# Nanobody variants against the Rho-GAP domain of Drosophila Rho GTPase-activating protein 100F

Target, the Rho-GAP domain of Drosophila melanogaster Rho GTPase-activating protein 100F: ADLETVVNRESKNAPGSAPVPIVLRRCVEEVERRGLDIIGLYRLCGSATKKRLLREAFERNSRAVELTPEHVPDINVITGVLKDYLRELPEPLFTRCLFQMTVDALAVCLPDDPEGNAKLMLSILDCLPRANRATLVFLLDHLSLVVSNSERNKMSAQALATVMGPPLMLHSASAQPGADIDHAQPIAVLKYLLQIWPQPQ

Starting nanobody (both chains are numbered sequentially): EVQLVESGGGLVQAGGSLRLFCAASGFNISEYINAWLRQAPGKRREWVALIFINGFTFYADSVKDRFTISRDNAKNTVSLQMNSLKPEDTAIYFCARFSPGAPYLWGQGTQVTVSS

Predicted structure:
Amino acid sequence: ADLETVVNRESKNAPGSAPVPIVLRRCVEEVERRGLDIIGLYRLCGSATKKRLLREAFERNSRAVELTPEHVPDINVITGVLKDYLRELPEPLFTRCLFQMTVDALAVCLPDDPEGNAKLMLSILDCLPRANRATLVFLLDHLSLVVSNSERNKMSAQALATVMGPPLMLHSASAQPGADIDHAQPIAVLKYLLQIWPQPQ
Amino acid sequence: EVQLVESGGGLVQAGGSLRLFCAASGFNISEYINAWLRQAPGKRREWVALIFINGFTFYADSVKDRFTISRDNAKNTVSLQMNSLKPEDTAIYFCARFSPGAPYLWGQGTQVTVSS
């Protein structure tokens, strides 16, 4: 289902919750609980079989899934589910139109006006549909926190952008590692966004 | 020959209005991102307004709600309507053209002076 449909359905069942898909919220919360110092976070892969089973559990009842270390000891399975969810959205989280606008905004940056450059990029993101924007803000807050722990997890802004840029911005087949499409643009956009994003408190 | 030529600058009292024009030759403005920038004495060049190919517009916070960028594709011109001018708006205003993979093109600029 598309993002807005999922978010609307889930918010009716849990009023007052953030307008972010439950799968994403649950995965992010567990990563923040026990995974921020895991070397290679988001870069390393977990078992494909365990990832598939966890995805199926989320599809049956997203609120009932057990993500504790006892049930899912390998955090890389959880980050794998998160990345697969993003890749398999009917339209990428950024949308096709706004992705192109972010690429253009990066290309026109003025060396002498970094504040203006940042405001331009952020203004473009404000044009996203409501569910997309809320979900992206949630994810960028999380990814910024991952970068702030890079001394322990070894995931710099560049490293994280390399693995998370394509899932956020490209359609499913194009977002796969080794796809026949140059990933330089989604990587550069996400790296820039992480550079300008407010630091976590 | 590919060029941008600004016009419409001048001296105006605070609270007044001016309209700047940027005439493009040698290319179609509709195929590029178009912008107005400005440089005050002793300061760095800064964004004023942009208009993307799809019509999305961006304004610096300092000019938002006072300035309006627009295009006239038939006349091949970009304009900047400047209302409620302040002495802080005093600068040389430049028209520019951008696109990925193309050389940036700038005009020579037009002076706007806002007296108190």

All structures and binding outcomes here come from prediction, and none has been measured.

## CDR positions and the target's helices

Q: The first variant is Glu31→Thr/Thr57→Leu, in the binder's CDR1 and CDR2. Neither original residue keeps in contact with the target. Is the variant predicted to bind less or more avidly than the starting design?

A: More avidly. Thr31 and Leu57 also make no lasting contact, although the binder's framework Glu46 now rests against target Asp113. The contacts do not explain the gain, and neither replacement can be credited alone. Both are carried forward.

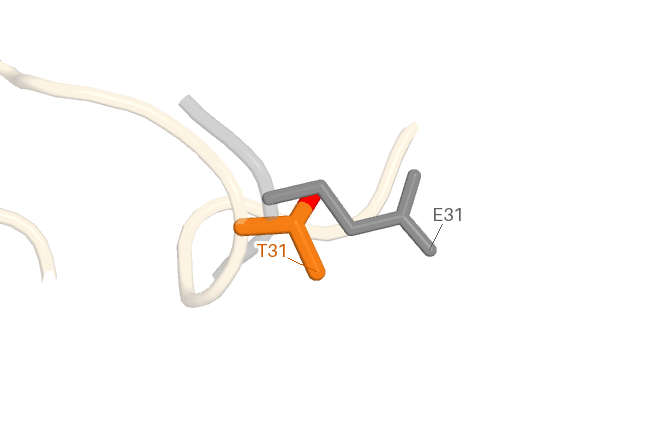
Glu31→Thr, with no target residue near enough to draw; in the close-ups, old side chains are gray, new ones orange and target residues blue. In every panel, a dashed line is a polar contact in that particular model; the text follows the consensus of the predictions, so the two can differ.

Q: The binder's Ile33, in CDR1, lies against target Asp104. Its Tyr104, in CDR3, touches target Val108 and hydrogen-bonds to the backbone of Ala107. Does Ile33→Tyr/Tyr104→Phe leave predicted binding intact?

A: Yes, essentially untouched. Tyr33 keeps the contact with Asp104 and adds a hydrogen bond, while Phe104, lacking a hydroxyl, loses its hold on the target. A gain and a loss may cancel, or both may be minor. Neither replacement is kept.

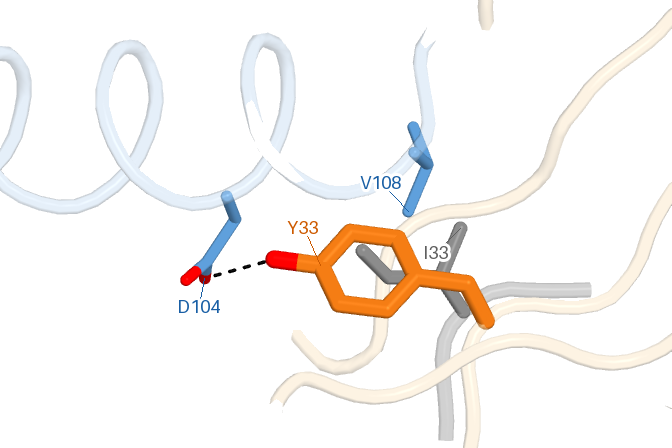
Ile33→Tyr, with target Asp104 and Val108.

Q: In CDR2, Leu50 grazes target Leu120, and Phe56 sits against target Met101, Ser123, Ile124 and Cys127. Judge the Leu50→Val/Phe56→Tyr variant: does predicted binding drop?

A: No, it holds steady. Val50 still grazes Leu120. Tyr56 keeps the contacts with Met101, Ile124 and Cys127 and hydrogen-bonds to the side chain and backbone of Ser123. Keeping the ring probably preserves the fit, but the pair brings no net benefit and is not adopted.

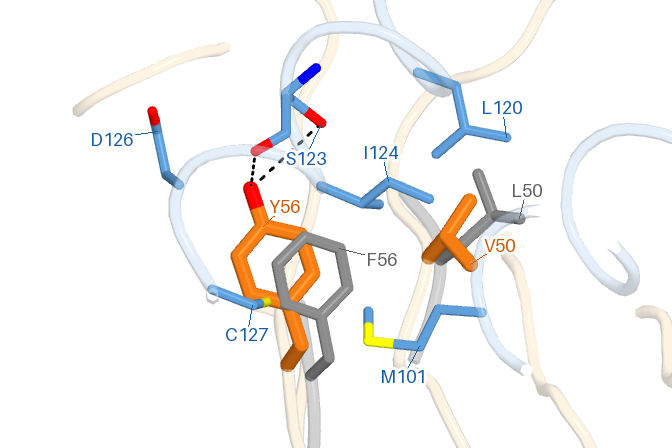
Leu50→Val/Phe56→Tyr, with target Met101, Leu120, Ser123, Ile124, Asp126 and Cys127.

Q: Phe56→Lys puts a flexible, charged side chain where the ring meets target Met101, Ser123, Ile124 and Cys127. Is this variant expected to bind less or more avidly than the best design so far?

A: Much less avidly. Of those residues, Lys56 reaches only Met101, and the binder's Glu46 no longer rests against Asp113. This helical patch is largely nonpolar, so lysine probably both covers it poorly and finds no partner for its charge.

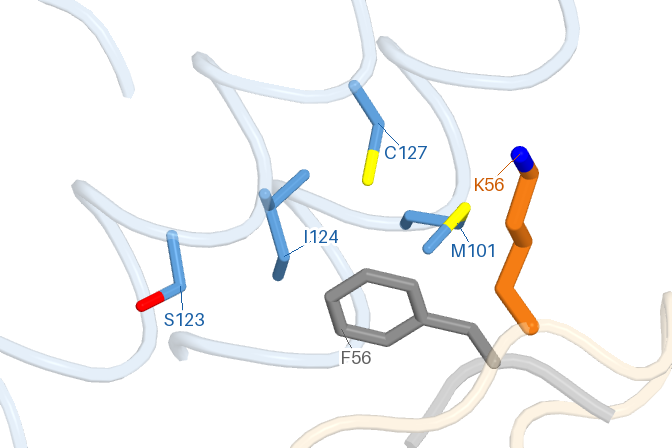
Phe56→Lys, with target Met101, Ser123, Ile124 and Cys127.

Q: Phe56 covers that same patch, while Pro100 in CDR3 brushes target Asp104. Does Phe56→Ala/Pro100→His leave predicted binding intact?

A: No, it severely impairs binding. Ala56 touches only Met101, and His100 makes glancing contact with target Val103, Ala107 and Gln185. Losing the ring is a plausible cause, since a methyl group cannot span the patch, but the histidine may contribute too.

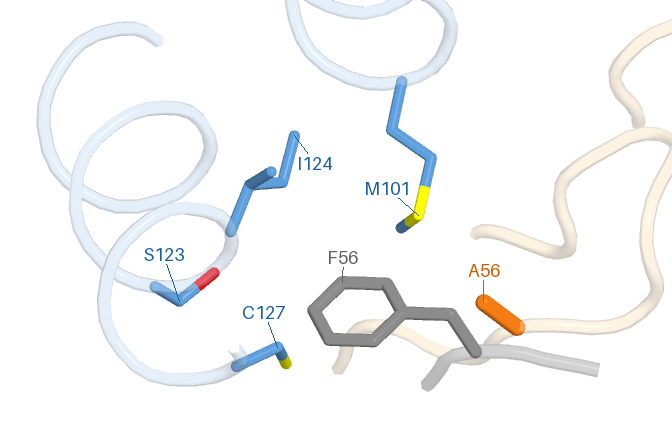
Phe56→Ala, with target Met101, Ser123, Ile124 and Cys127.

Q: Ile33→Val removes a single carbon from the CDR1 side chain that leans on target Asp104. Judge this variant: does predicted binding drop?

A: Yes, it drops sharply. Val33 still touches Asp104 and now meets Val108, so the local contacts do not explain the loss. Farther away, framework Trp47 loses its backbone hydrogen bond to target Asp113 and Glu46 parts from that residue, while Arg44 gains a bond to the Asp112 backbone. The smaller side chain may shift how the whole nanobody sits.

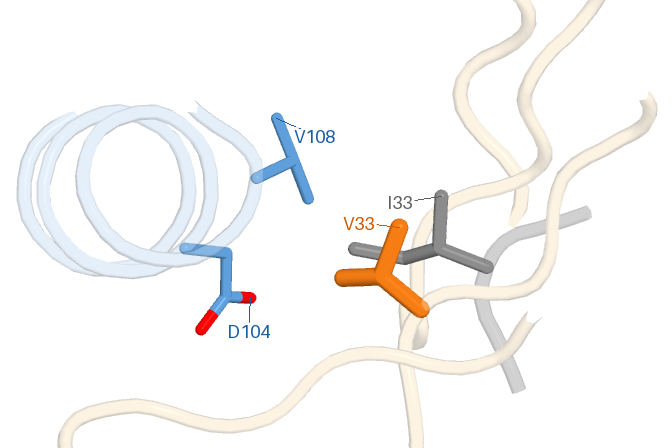
Ile33→Val, with target Asp104 and Val108.

## CDR2 and the surface around target Met101

Q: Phe56→Thr places a small, branched, polar residue where the ring touches target Met101, Ser123, Ile124 and Cys127. Is the variant predicted to bind less or more avidly than the best design so far?

A: Less avidly. Thr56 retains only Met101, and the binder's Asp61 no longer nestles against target Lys119. As with lysine and alanine, leaving Ser123, Ile124 and Cys127 uncovered is the likely cost. The contacts do not show why the loss is milder here.

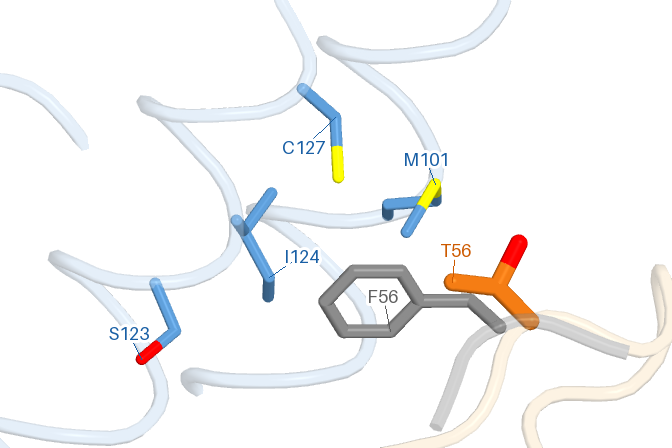
Phe56→Thr, with target Met101, Ser123, Ile124 and Cys127.

Q: Asn54, in CDR2, lightly touches target Cys97 and Met101. Does Asn54→Leu leave predicted binding intact?

A: No, it greatly impairs binding. Leu54 settles against Cys97 but loses Met101, and Glu46 loses its packing with Asp113. A nonpolar residue might seem to suit these sulfur-containing neighbors. However, asparagine often supports tight turns, so its value here may lie in shaping CDR2.

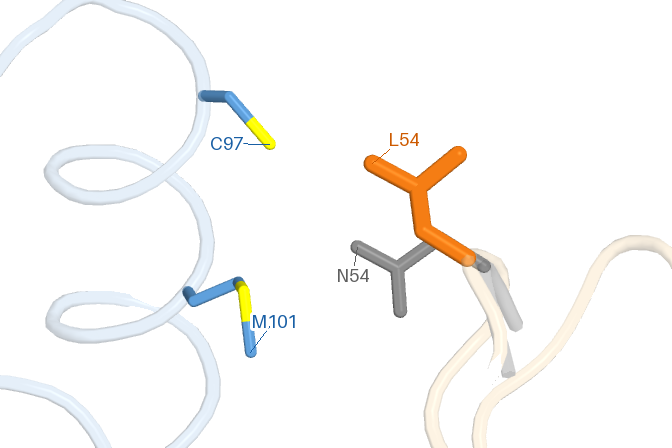
Asn54→Leu, with target Cys97 and Met101.

Q: Phe56→Ile keeps a nonpolar side chain at the position facing target Met101, Ser123, Ile124 and Cys127. Judge the variant: does predicted binding drop?

A: Yes, it drops steeply. The complex cannot be modelled with confidence, so no new contacts can be described. Being nonpolar is apparently not enough. Of the residues tried here, only tyrosine maintains predicted binding, which suggests a need for the reach and flat face of an aromatic ring.

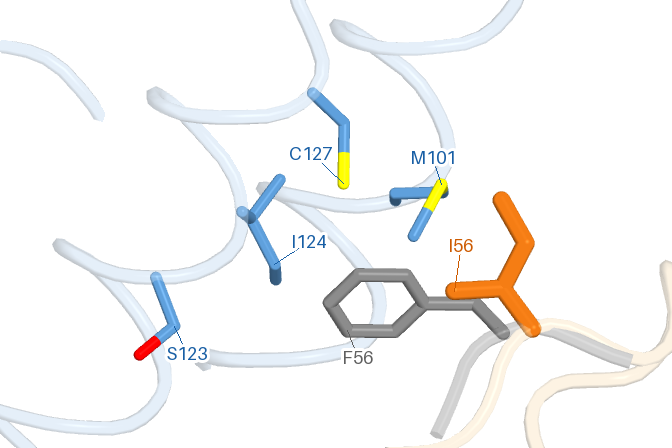
Phe56→Ile, with target Met101, Ser123, Ile124 and Cys127.

Q: Ile53, also in CDR2, has no consistent contact with the target. Is the Ile53→Pro variant expected to bind less or more avidly than the best design so far?

A: More avidly. Pro53 also stays clear of the target, so the contacts offer no explanation. Proline restricts the backbone and may steady the loop that presents Phe52 and Phe56. It joins Thr31 and Leu57 in the best design so far.

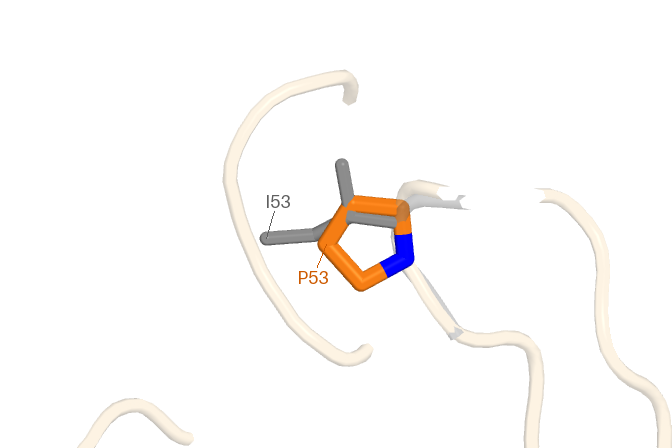
Ile53→Pro, with no target residue near enough to draw.

## Side chains facing target Asp104, Val108 and Leu120

Q: Phe58, in CDR2, lies across target Lys119, Leu120 and Ser123. The binder's Tyr104 touches Val108 and bonds to the Ala107 backbone. Does Phe58→Ile/Tyr104→Arg leave predicted binding intact?

A: No, it badly impairs binding. Ile58 touches Leu120, Ser123 and Ile124 but loses Lys119, and Phe56 loses Ile124. Arg104 hydrogen-bonds to the backbones of Ala107 and Cys109 but gives up Val108. The new polar contacts apparently cannot make up for the altered packing, though the two effects cannot be separated.

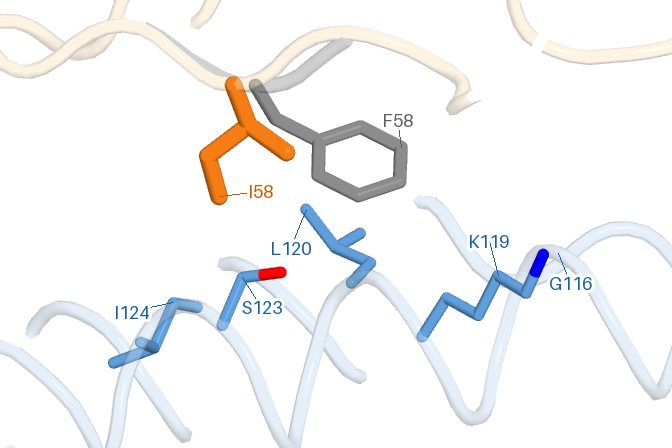
Phe58→Ile, with target Gly116, Lys119, Leu120, Ser123 and Ile124.

Q: Phe98, in CDR3, rests on target Val108. Judge the Phe98→Ile variant: does predicted binding drop?

A: Yes, it drops. Ile98 still touches Val108, and the binder's Tyr104 gains a hydrogen bond to that residue's backbone. No lost contact accounts for the decline. The broad ring may cover Val108 more fully or support CDR3 better.

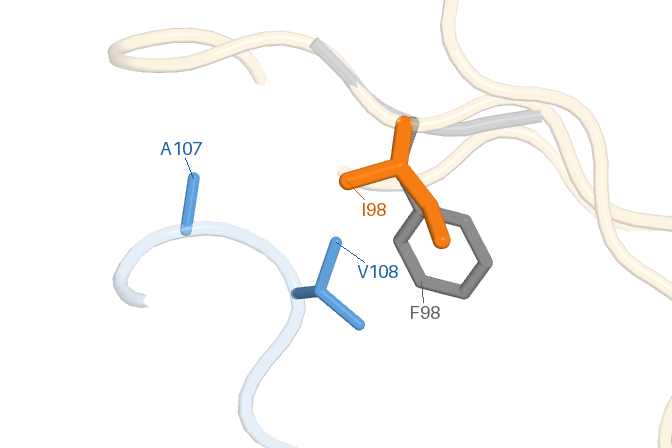
Phe98→Ile, with target Ala107 and Val108.

Q: In CDR2, Leu50 skims target Val108 and Leu120, and Asn54 skims Cys97 and Met101. Is Leu50→Tyr/Asn54→Thr predicted to bind less or more avidly than the best design so far?

A: Far less avidly. Both new residues press more firmly on those same neighbors, but Trp47 loses Val108 and Phe56 loses Ile124, which Phe58 now touches. The bulky tyrosine may displace established contacts. Since replacing Asn54 alone with leucine is also costly, the threonine could equally be responsible.

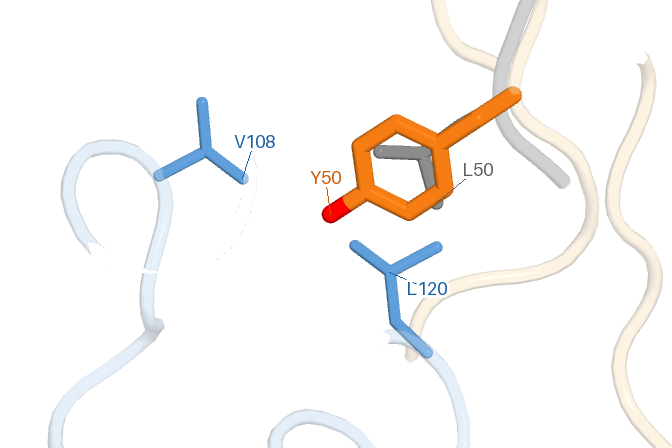
Leu50→Tyr, with target Val108 and Leu120.

Q: Phe52, in CDR2, bridges target Met101 and Leu120. Does Phe52→Pro leave predicted binding intact?

A: No, it severely impairs binding, and no reliable bound arrangement emerges. The replacement removes a ring from between nonpolar target residues and puts a proline directly before Pro53. Lost packing, a distorted loop or both could be the cause.

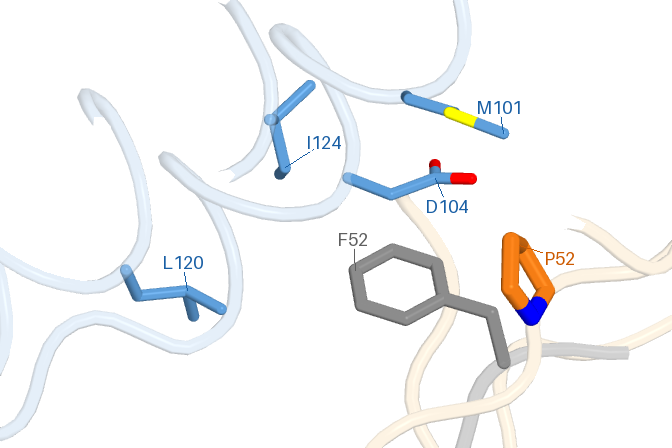
Phe52→Pro, with target Met101, Asp104, Leu120 and Ile124.

Q: Phe98→Arg swaps the CDR3 ring on target Val108 for a long, positively charged side chain. Judge this variant: does predicted binding drop?

A: Yes, it drops. Arg98 keeps the Val108 contact and hydrogen-bonds to the Ala107 backbone, while the binder's Tyr104 moves its own bond from Ala107 to Val108. Both isoleucine and arginine reach Val108 yet fall short, suggesting that the ring's shape matters more than simply making contact.

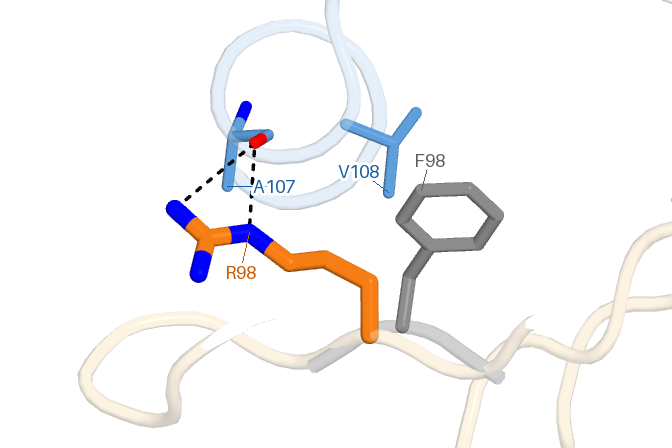
Phe98→Arg, with target Ala107 and Val108.

Q: Ile33 touches target Asp104, and Phe58 spans Lys119, Leu120 and Ser123. Is the Ile33→Val/Phe58→Ile variant expected to bind less or more avidly than the best design so far?

A: Much less avidly. Val33 keeps Asp104, but Ile58 loses Lys119, and framework Trp47 loses its hydrogen bonds to target Asp113 and Asn117. Valine alone at position 33 is already costly in an earlier variant, so the isoleucine's share is uncertain.

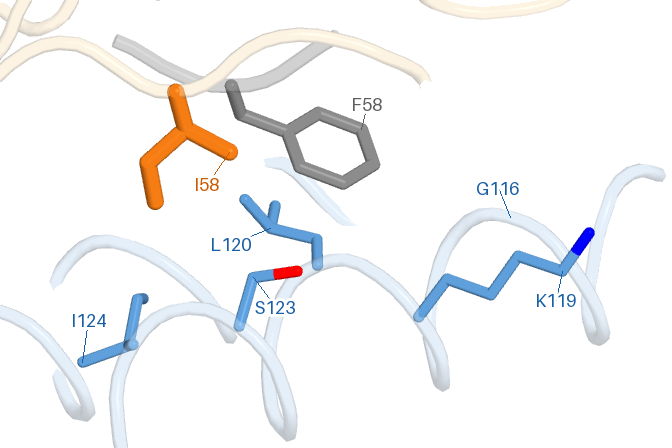
Phe58→Ile, with target Gly116, Lys119, Leu120, Ser123 and Ile124.

Q: Ile33→Lys brings a positive charge to the position that touches the negatively charged target Asp104. Does it leave predicted binding intact?

A: No, it impairs binding. Lys33 does form a salt bridge with Asp104, but Phe58 loses Ser123 and the binder's Tyr104 loses its bond to Ala107. As with valine, the changes extend beyond the site itself. Position 33 may help seat the surrounding residues, a role that a salt bridge does not replace.

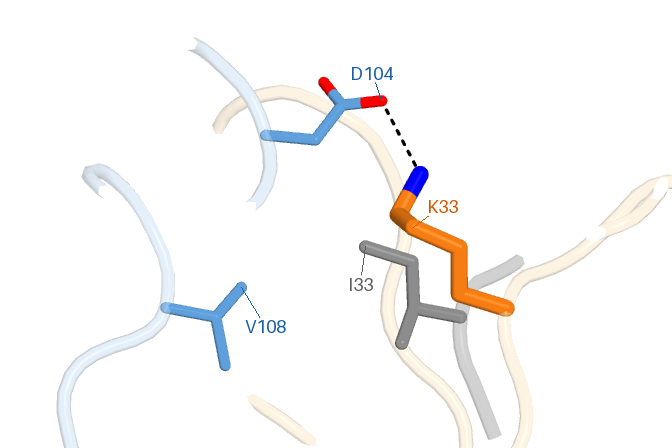
Ile33→Lys, with target Asp104 and Val108.

Q: Phe58→Val shortens the side chain that lies across target Lys119, Leu120 and Ser123. Judge the variant: does predicted binding drop?

A: Yes, it drops sharply. Val58 keeps Leu120 and Ser123 but, like isoleucine, misses Lys119. New contacts from Leu50 to Leu120 and from Phe52 to Ile124 do not rescue it. This lone replacement shows that position 58 matters in its own right, probably because the ring extends over the nonpolar stem of Lys119.

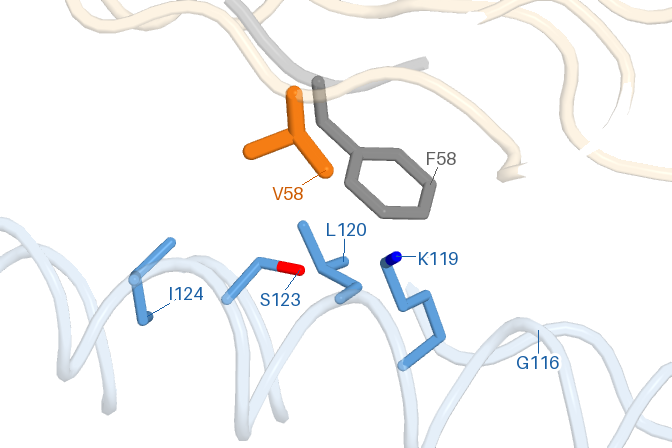
Phe58→Val, with target Gly116, Lys119, Leu120, Ser123 and Ile124.

## What the target wants from a binder

The best design overall carries Glu31→Thr/Ile53→Pro/Thr57→Leu. It is predicted to bind far better than the starting nanobody, with moderate confidence in the modelled interface.

Final sequence: EVQLVESGGGLVQAGGSLRLFCAASGFNISTYINAWLRQAPGKRREWVALIFPNGFLFYADSVKDRFTISRDNAKNTVSLQMNSLKPEDTAIYFCARFSPGAPYLWGQGTQVTVSS

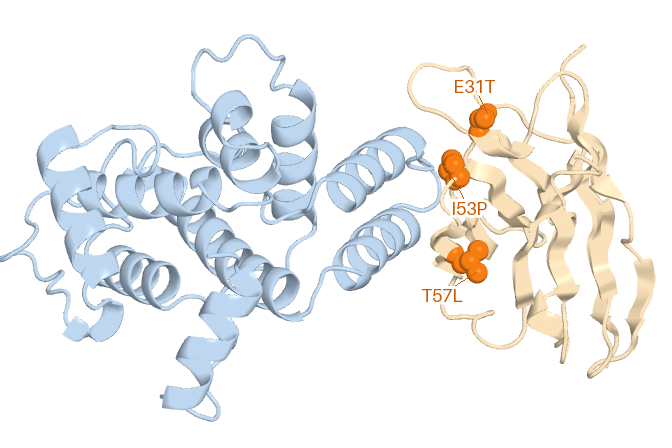
The whole final complex, with the target in pale blue, the binder in pale orange and the side chains that differ from the start as orange spheres.

The predictions favor aromatic rings against the target's helices. The binder's Phe52 joins Met101 and Leu120, Phe56 covers Met101, Ser123, Ile124 and Cys127, Phe58 spans Lys119, Leu120 and Ser123, and Phe98 rests on Val108. Tyrosine appears acceptable at 56. Isoleucine suits position 33 beside target Asp104, with tyrosine a possible alternative, though each tyrosine is tested only alongside another replacement. Asparagine remains the favored residue at 54.

The framework also contributes to the modelled interface, although no variant tests it. Trp47 lies against target Val108, Leu110 and Gly116 and hydrogen-bonds to Asp113 and Asn117. Leu37 touches Leu110, and salt bridges link the binder's Arg44 to Asp112 and its Asp61 to Lys119.

The predictions argue against swapping the contacting phenylalanines for smaller, branched or charged residues, against valine or lysine at 33, and against assuming that an added hydrogen bond or salt bridge will help. They favor keeping the aromatic contacts intact and seeking gains at nearby loop positions that do not touch the target, as with Pro53 and the pair Thr31 and Leu57.